Q: The target is the tail tube protein of an unclassified Caudoviricetes phage, with this sequence: MAQQRIDINSAGIYQPDSGLTYSFESTYTSDSTRTQDGVGHFTPMFTVEQLGYTATGIPVAEATKILRQIIKGKSFTLHYYSLYYGAWRDDTFYVGKGECEIGTLEDGGETLSSLKFNMTGVNPI

The starting minibinder is: SEEELKRLMKRSLELIARMAKYDPKLAMKMYERYMFFLEILNPKEFAKFLRGLIEFLEAWVEAAEAYHHHHQ

A: The structures and binding changes here are all computed predictions, not measurements.

Q: Does swapping the binder's glutamate 45 to leucine and phenylalanine 49 to tyrosine leave predicted binding intact?

A: No, it impairs it. In the starting design, Phe49 rests against target Val122 and Glu45 grazes target Thr92. The variant has no reliable placement. Tyrosine's hydroxyl may suit that greasy contact poorly, but either swap could be responsible.

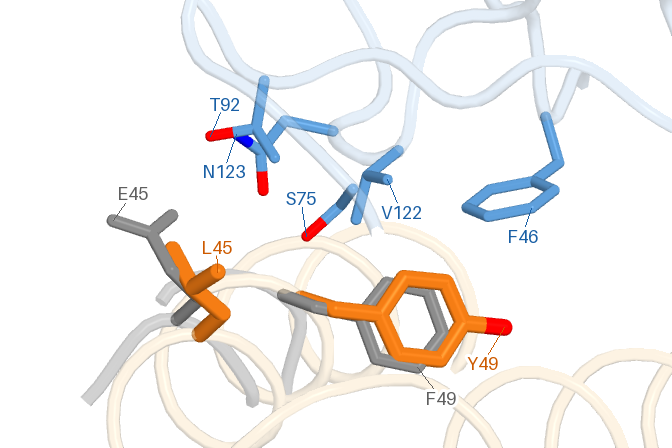
Phenylalanine 49 to tyrosine and glutamate 45 to leucine near target Val122 and Thr92, with old side chains gray, new ones orange and target residues blue. Dashes in these pictures mark polar contacts in a single prediction; the text goes by what most predictions agree on, which may be fewer bonds.

Q: Is arginine 33 to histidine a predicted improvement or regression over the running best?

A: A regression. Arg33, in the binder's second helix, hydrogen-bonds to target Thr27 and lies against target Phe46. With histidine, the docking becomes uncertain. The shorter side chain probably cannot span both partners.

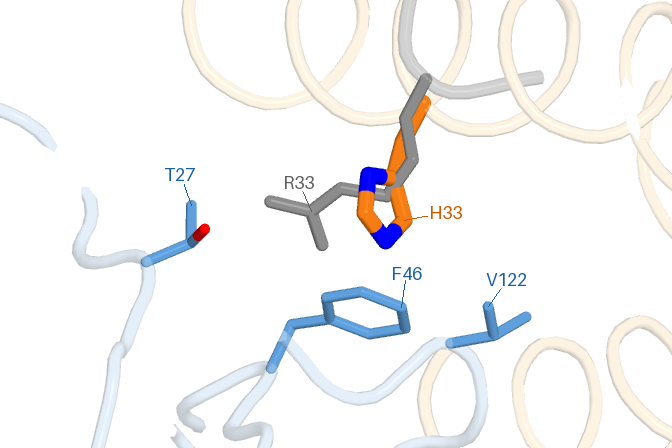
Arginine 33 to histidine, with target Thr27, Phe46 and Val122.

Q: With serine 12 to alanine, phenylalanine 46 to leucine and alanine 64 to valine, would the binder be expected to lose grip?

A: No, its predicted grip tightens greatly, and this becomes the running best. Binder positions 12 and 46 make no lasting target contact before or after. Val64, in the third helix, reaches target Val39, which alanine did not. Binder Met30 also gains contact with target Phe46, and binder Asp23 nestles against target Ser30. The added nonpolar contact may help, though the three swaps share the credit.

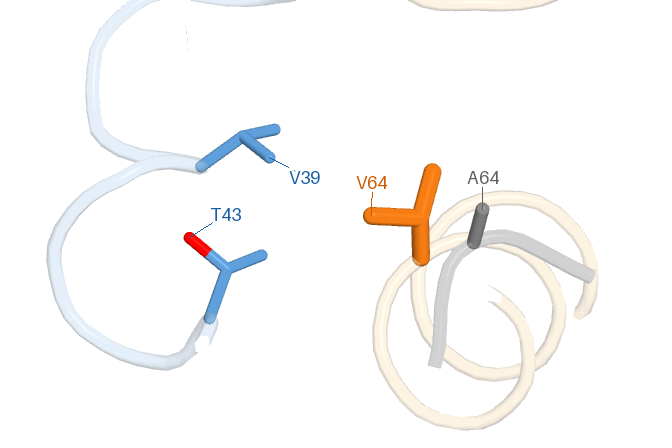
Alanine 64 to valine, with target Val39 and Thr43.

Q: Does aspartate 23 to glutamine, with leucine 41 to phenylalanine, tend to improve or spoil modelled binding?

A: It spoils it badly, leaving no trustworthy arrangement. Asp23, in a binder loop, hydrogen-bonds to both the backbone and side chain of target Ser30, while binder Leu41 touches target Val122. Longer, uncharged glutamine may miss those bonds, or the ring may crowd Val122.

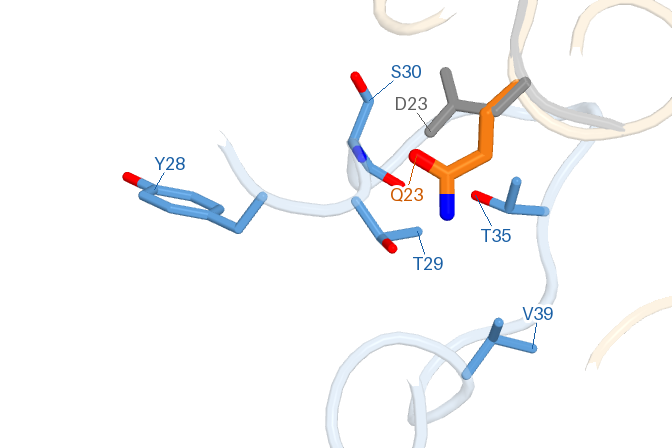
Aspartate 23 to glutamine, laid onto the earlier design's pose, with target Thr29, Ser30 and Thr35.

Q: Is isoleucine 40 to valine plus alanine 63 to valine a predicted gain, loss or neutral change?

A: A large loss. Binder Ile40 skims target Gly73, Lys74, Ser75 and Tyr94, and binder Ala63 just reaches target Phe42. The variant cannot be placed with confidence, and such light contacts do not readily explain why.

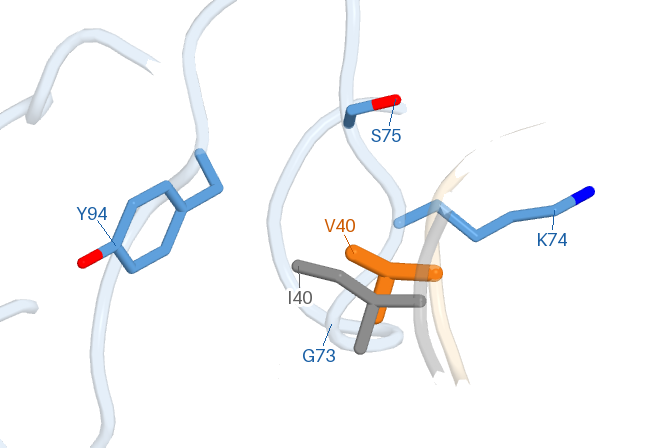
Isoleucine 40 to valine, with target Gly73, Lys74, Ser75 and Tyr94.

Q: Does modelled binding survive phenylalanine 49 to valine and tyrosine 67 to arginine?

A: No, it is severely impaired, with no dependable docking. Binder Phe49 had covered target Val122, and binder Tyr67 had lain against target Val39 and Phe42. Both swaps take an aromatic ring from a nonpolar surface, and either could do the damage.

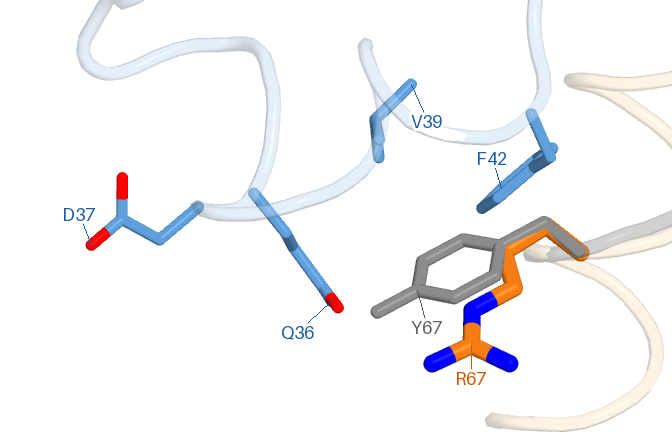
Tyrosine 67 to arginine, laid onto the earlier design's pose, with target Val39 and Phe42.

Q: Take arginine 33 to glutamate, phenylalanine 36 to leucine and tyrosine 67 to proline. Improvement or regression in the model?

A: A steep regression, and the binder's position is unresolved. The swaps disturb Arg33's hold on target Thr27 and Phe46, Phe36's on target Tyr94, and Tyr67's on target Val39 and Phe42. Glutamate reverses a charge and proline tends to break helices, so there are several plausible causes.

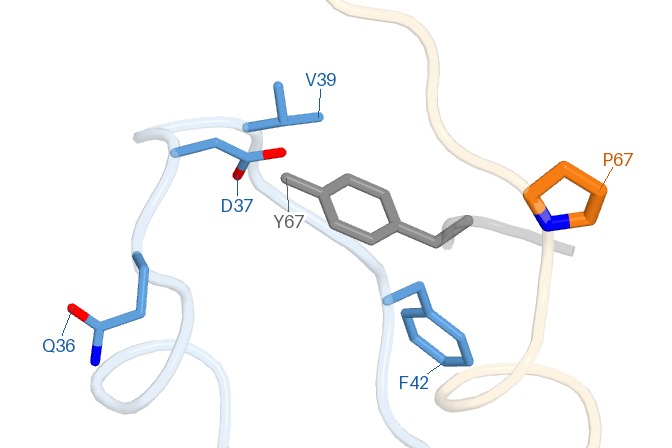
Tyrosine 67 to proline, with target Gln36, Val39 and Phe42.

Q: Would leucine 38 to valine and glycine 52 to lysine loosen the predicted grip?

A: No, it tightens, and both carry into the new running best. Binder position 38 has no steady partner either way. Gly52 hardly reached target Pro124, whereas Lys52 lies against it, and binder Asp23 shifts its packing from target Ser30 to Thr33. Lysine's carbon chain suits a proline ring and favors a helix more than glycine does, though its effect is not isolated.

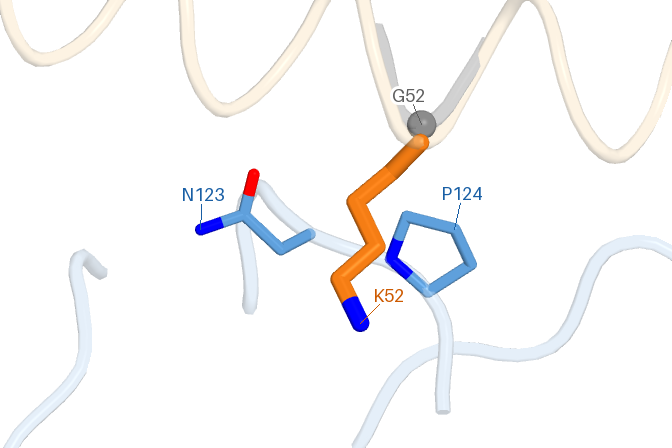
Glycine 52 to lysine, with target Asn123 and Pro124.

Q: Is methionine 30 to leucine expected to improve or spoil binding?

A: It spoils it in the prediction. Met30, in the binder's second helix, leans on target Phe46, while leucine only brushes target Thr27. Binder Lys48 loses its salt bridge to target Asp91, although binder Ile40 gains a backbone hydrogen bond to target Ser75. Methionine's flexible, unbranched reach seems better suited to that ring.

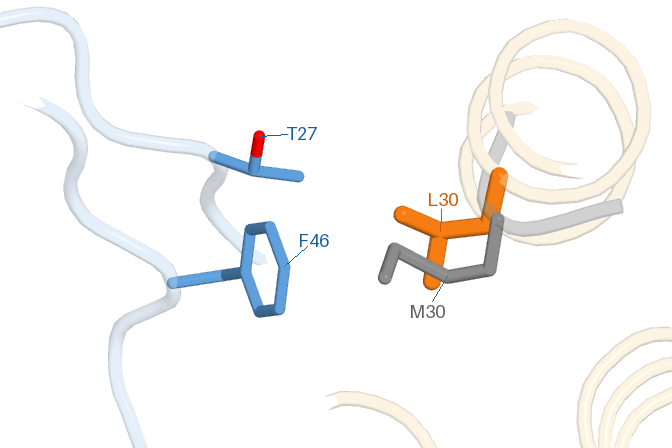
Methionine 30 to leucine, with target Thr27 and Phe46.

Q: Gain, loss or neutral: what is predicted for phenylalanine 56 to valine with alanine 63 to tyrosine?

A: A heavy loss. Binder Phe56 spans target Pro44, Met45 and Phe46, but valine keeps only Met45. Position 63 trades a faint touch on target Phe42 for one on Asp37. Despite new contacts elsewhere, hydrogen bonds from binder Tyr22 to target Thr33 and binder Arg33 to target Thr27 disappear. Valine is probably too small to cover this stretch, though tyrosine may contribute.

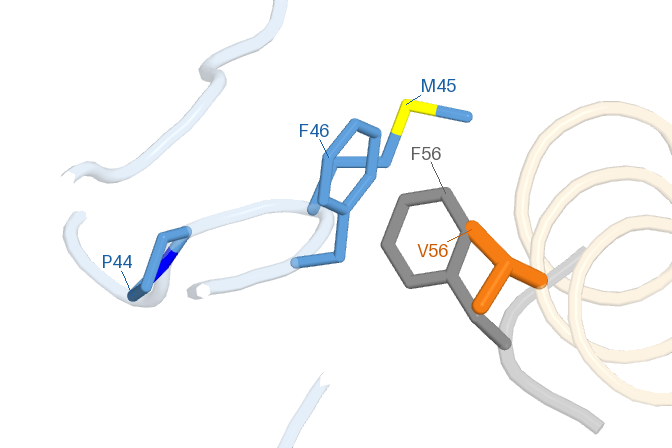
Phenylalanine 56 to valine, with target Pro44, Met45 and Phe46.

Q: Do aspartate 23 to leucine, phenylalanine 56 to isoleucine and tryptophan 60 to tyrosine leave predicted binding intact?

A: No, they impair it greatly, and the binder shifts. Leu23 cannot make aspartate's hydrogen bonds to target Ser30, and Ile56 keeps target Met45 and Phe46 but drops Pro44. Trp60 had hydrogen-bonded to target Thr29 and covered Thr43 and Pro44. Tyr60 instead touches target Thr29, Gly40 and Met45, bonding to the Gly40 backbone. The new contacts apparently do not replace the old anchors.

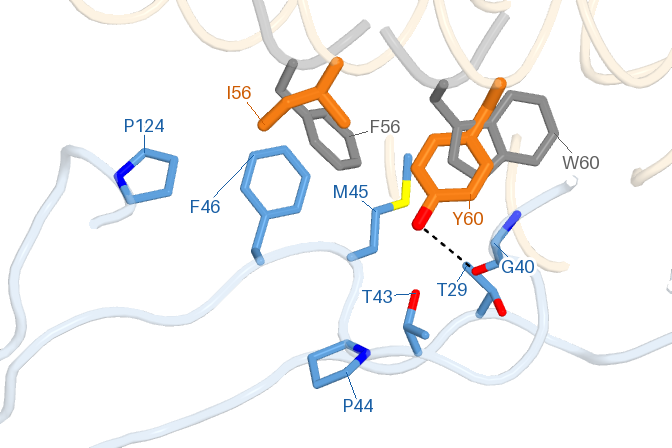
Tryptophan 60 to tyrosine and phenylalanine 56 to isoleucine, with target Thr29, Gly40, Pro44, Met45 and Phe46.

Q: Against the running best, is phenylalanine 37 to methionine a predicted improvement or regression?

A: An improvement, and it joins the running best. Both residues, in the binder's second helix, contact target Tyr94 and Val122, so the partners alone do not explain the gain. A flexible side chain may fit between them more comfortably than a rigid ring.

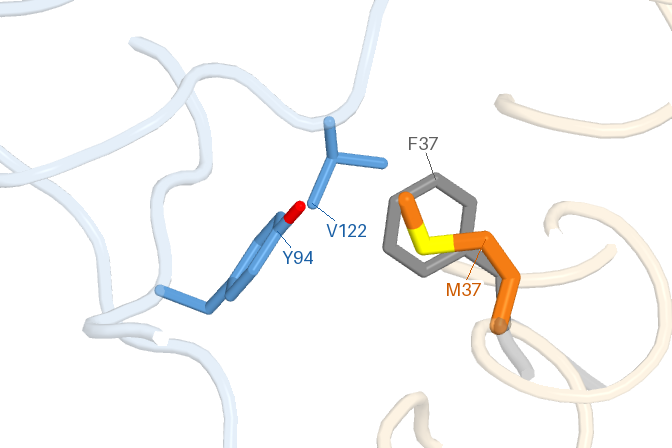
Phenylalanine 37 to methionine, with target Tyr94 and Val122.

Q: With methionine 30 to arginine, isoleucine 40 to phenylalanine and leucine 41 to phenylalanine, would the modelled grip loosen?

A: Yes, sharply, and no convincing complex emerges. Met30 had met target Phe46, Ile40 target Gly73 and Tyr94, and Leu41 target Val122. A charge at the first site or extra bulk at the others could be at fault.

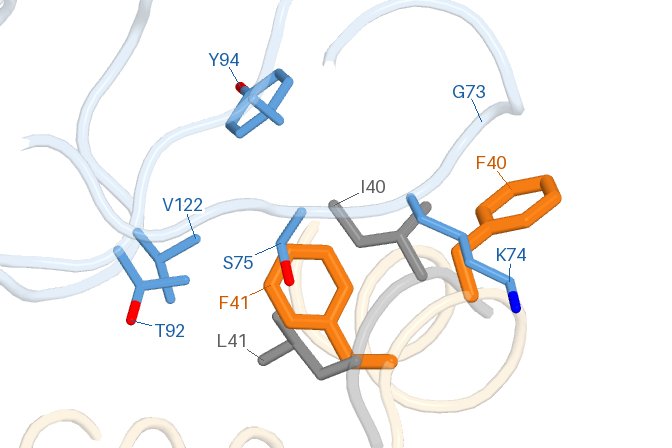
Isoleucine 40 and leucine 41 to phenylalanine, laid onto the earlier design's pose, with target Gly73, Tyr94 and Val122.

Q: Do lysine 52 to histidine and phenylalanine 56 to methionine tend to improve or spoil predicted binding?

A: They spoil it considerably. His52 still meets target Pro124, but Met56 gives up target Pro44 and Met45, keeping Phe46 and adding Pro124. Binder Trp60 also leaves target Pro44, and binder Arg33 bonds to the target's Val122 backbone instead of Thr27. All three replacements for Phe56 lose Pro44, suggesting the ring matters, though none comes alone.

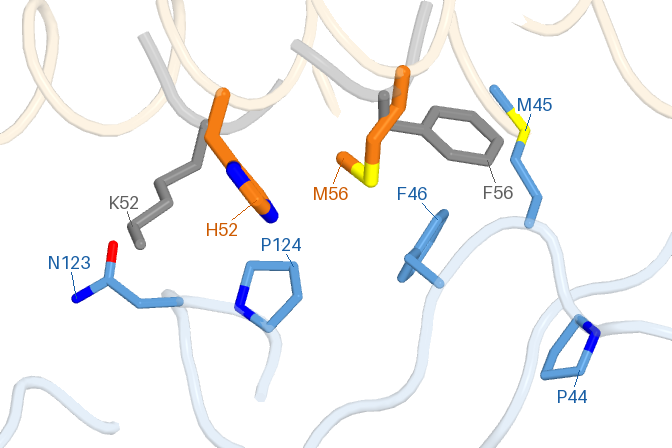
Phenylalanine 56 to methionine and lysine 52 to histidine, with target Pro44, Met45, Phe46 and Pro124.

Q: How does the model label leucine 53 to phenylalanine, alanine 63 to glutamine and valine 64 to alanine: gain, loss or neutral?

A: Loss. Binder positions 53 and 63 keep their target partners, Phe46 and Phe42, while Ala64 loses valine's light touch on target Val39 and Thr43. Binder Asp23 loses both hydrogen bonds to target Ser30, and binder Met30 moves from target Phe46 to Thr27. These losses seem to outweigh the gains, including a salt bridge from binder Glu39 to target Lys74.

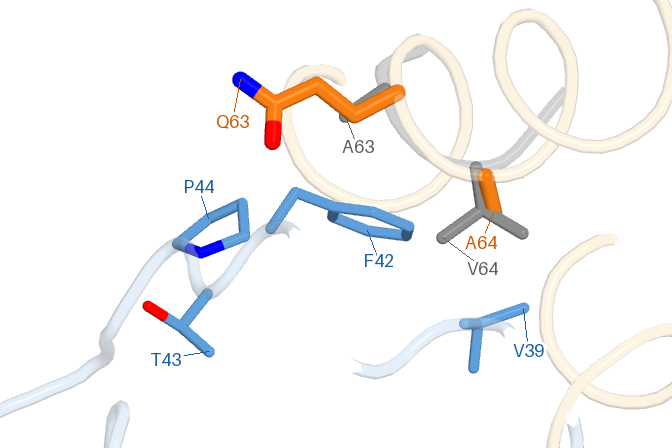
Alanine 63 to glutamine and valine 64 to alanine, with target Val39, Phe42 and Thr43.

Q: Does predicted binding stay intact with isoleucine 40 to serine, lysine 52 to arginine and histidine 68 to asparagine?

A: No, it is badly impaired, and the binder finds no clear seat. Ile40 had contacted target Gly73 and Tyr94, Lys52 target Pro124, and His68, faintly, target Gln36. Smaller, larger and polar replacements for Ile40 all accompany losses, hinting at a close nonpolar fit, but always alongside other swaps.

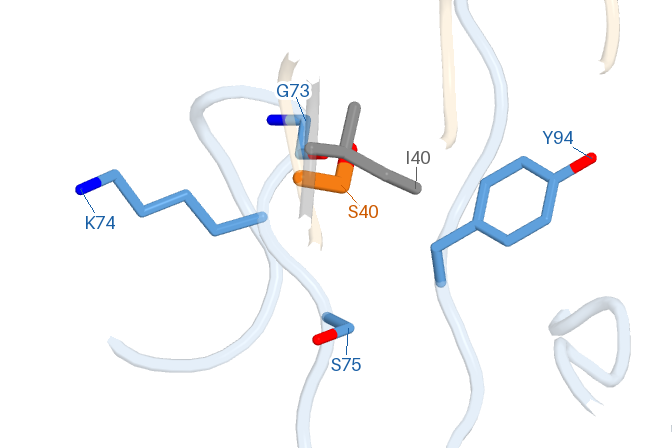
Isoleucine 40 to serine, with target Gly73, Lys74, Ser75 and Tyr94.

Q: Which design is best overall?

A: The running best after step 12, which adds Ala12, Met37, Val38, Leu46, Lys52 and Val64 to the start. It has a confidently modelled interface and far better predicted binding. Its sequence is: SEEELKRLMKRALELIARMAKYDPKLAMKMYERYMFMVEILNPKELAKFLRKLIEFLEAWVEAVEAYHHHHQ

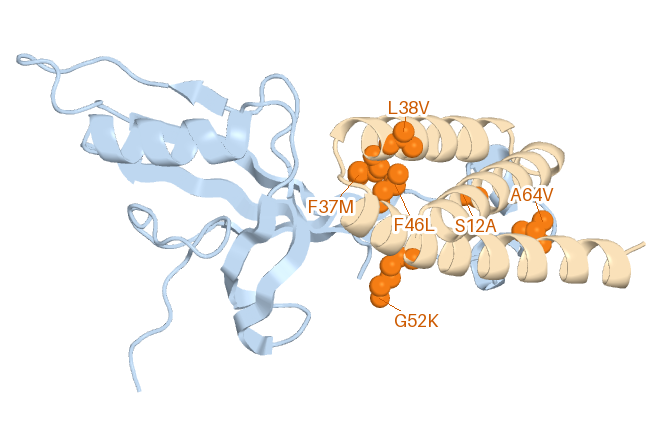
The final complex, with the target pale blue, the binder pale orange and side chains that differ from the start as orange spheres.

Q: What does this target want from a binder?

A: The predictions favor broad nonpolar coverage held by a few hydrogen bonds. Target Pro44, Met45 and Phe46 take the binder's aromatic Phe56 and Trp60, with Leu53 and flexible Met30 also against Phe46. Around target Tyr94 and Val122, they favor methionine at binder position 37, alongside Phe36, Ile40, Leu41 and Phe49. Binder Lys52 covers target Pro124, while small Ala63 and aromatic Tyr67 meet target Phe42 and Val39, respectively, with Val64 nearby.

The favored polar anchors are short, acidic binder Asp23 to target Ser30, long Arg33 to target Thr27, and Trp60 to target Thr29. The clearest swaps to avoid, because each stands alone, are histidine at binder position 33 and leucine at 30. The combined steps also caution against removing the rings at 56 and 67, replacing Asp23, Ile40 or Phe49, and enlarging Leu41 or Ala63.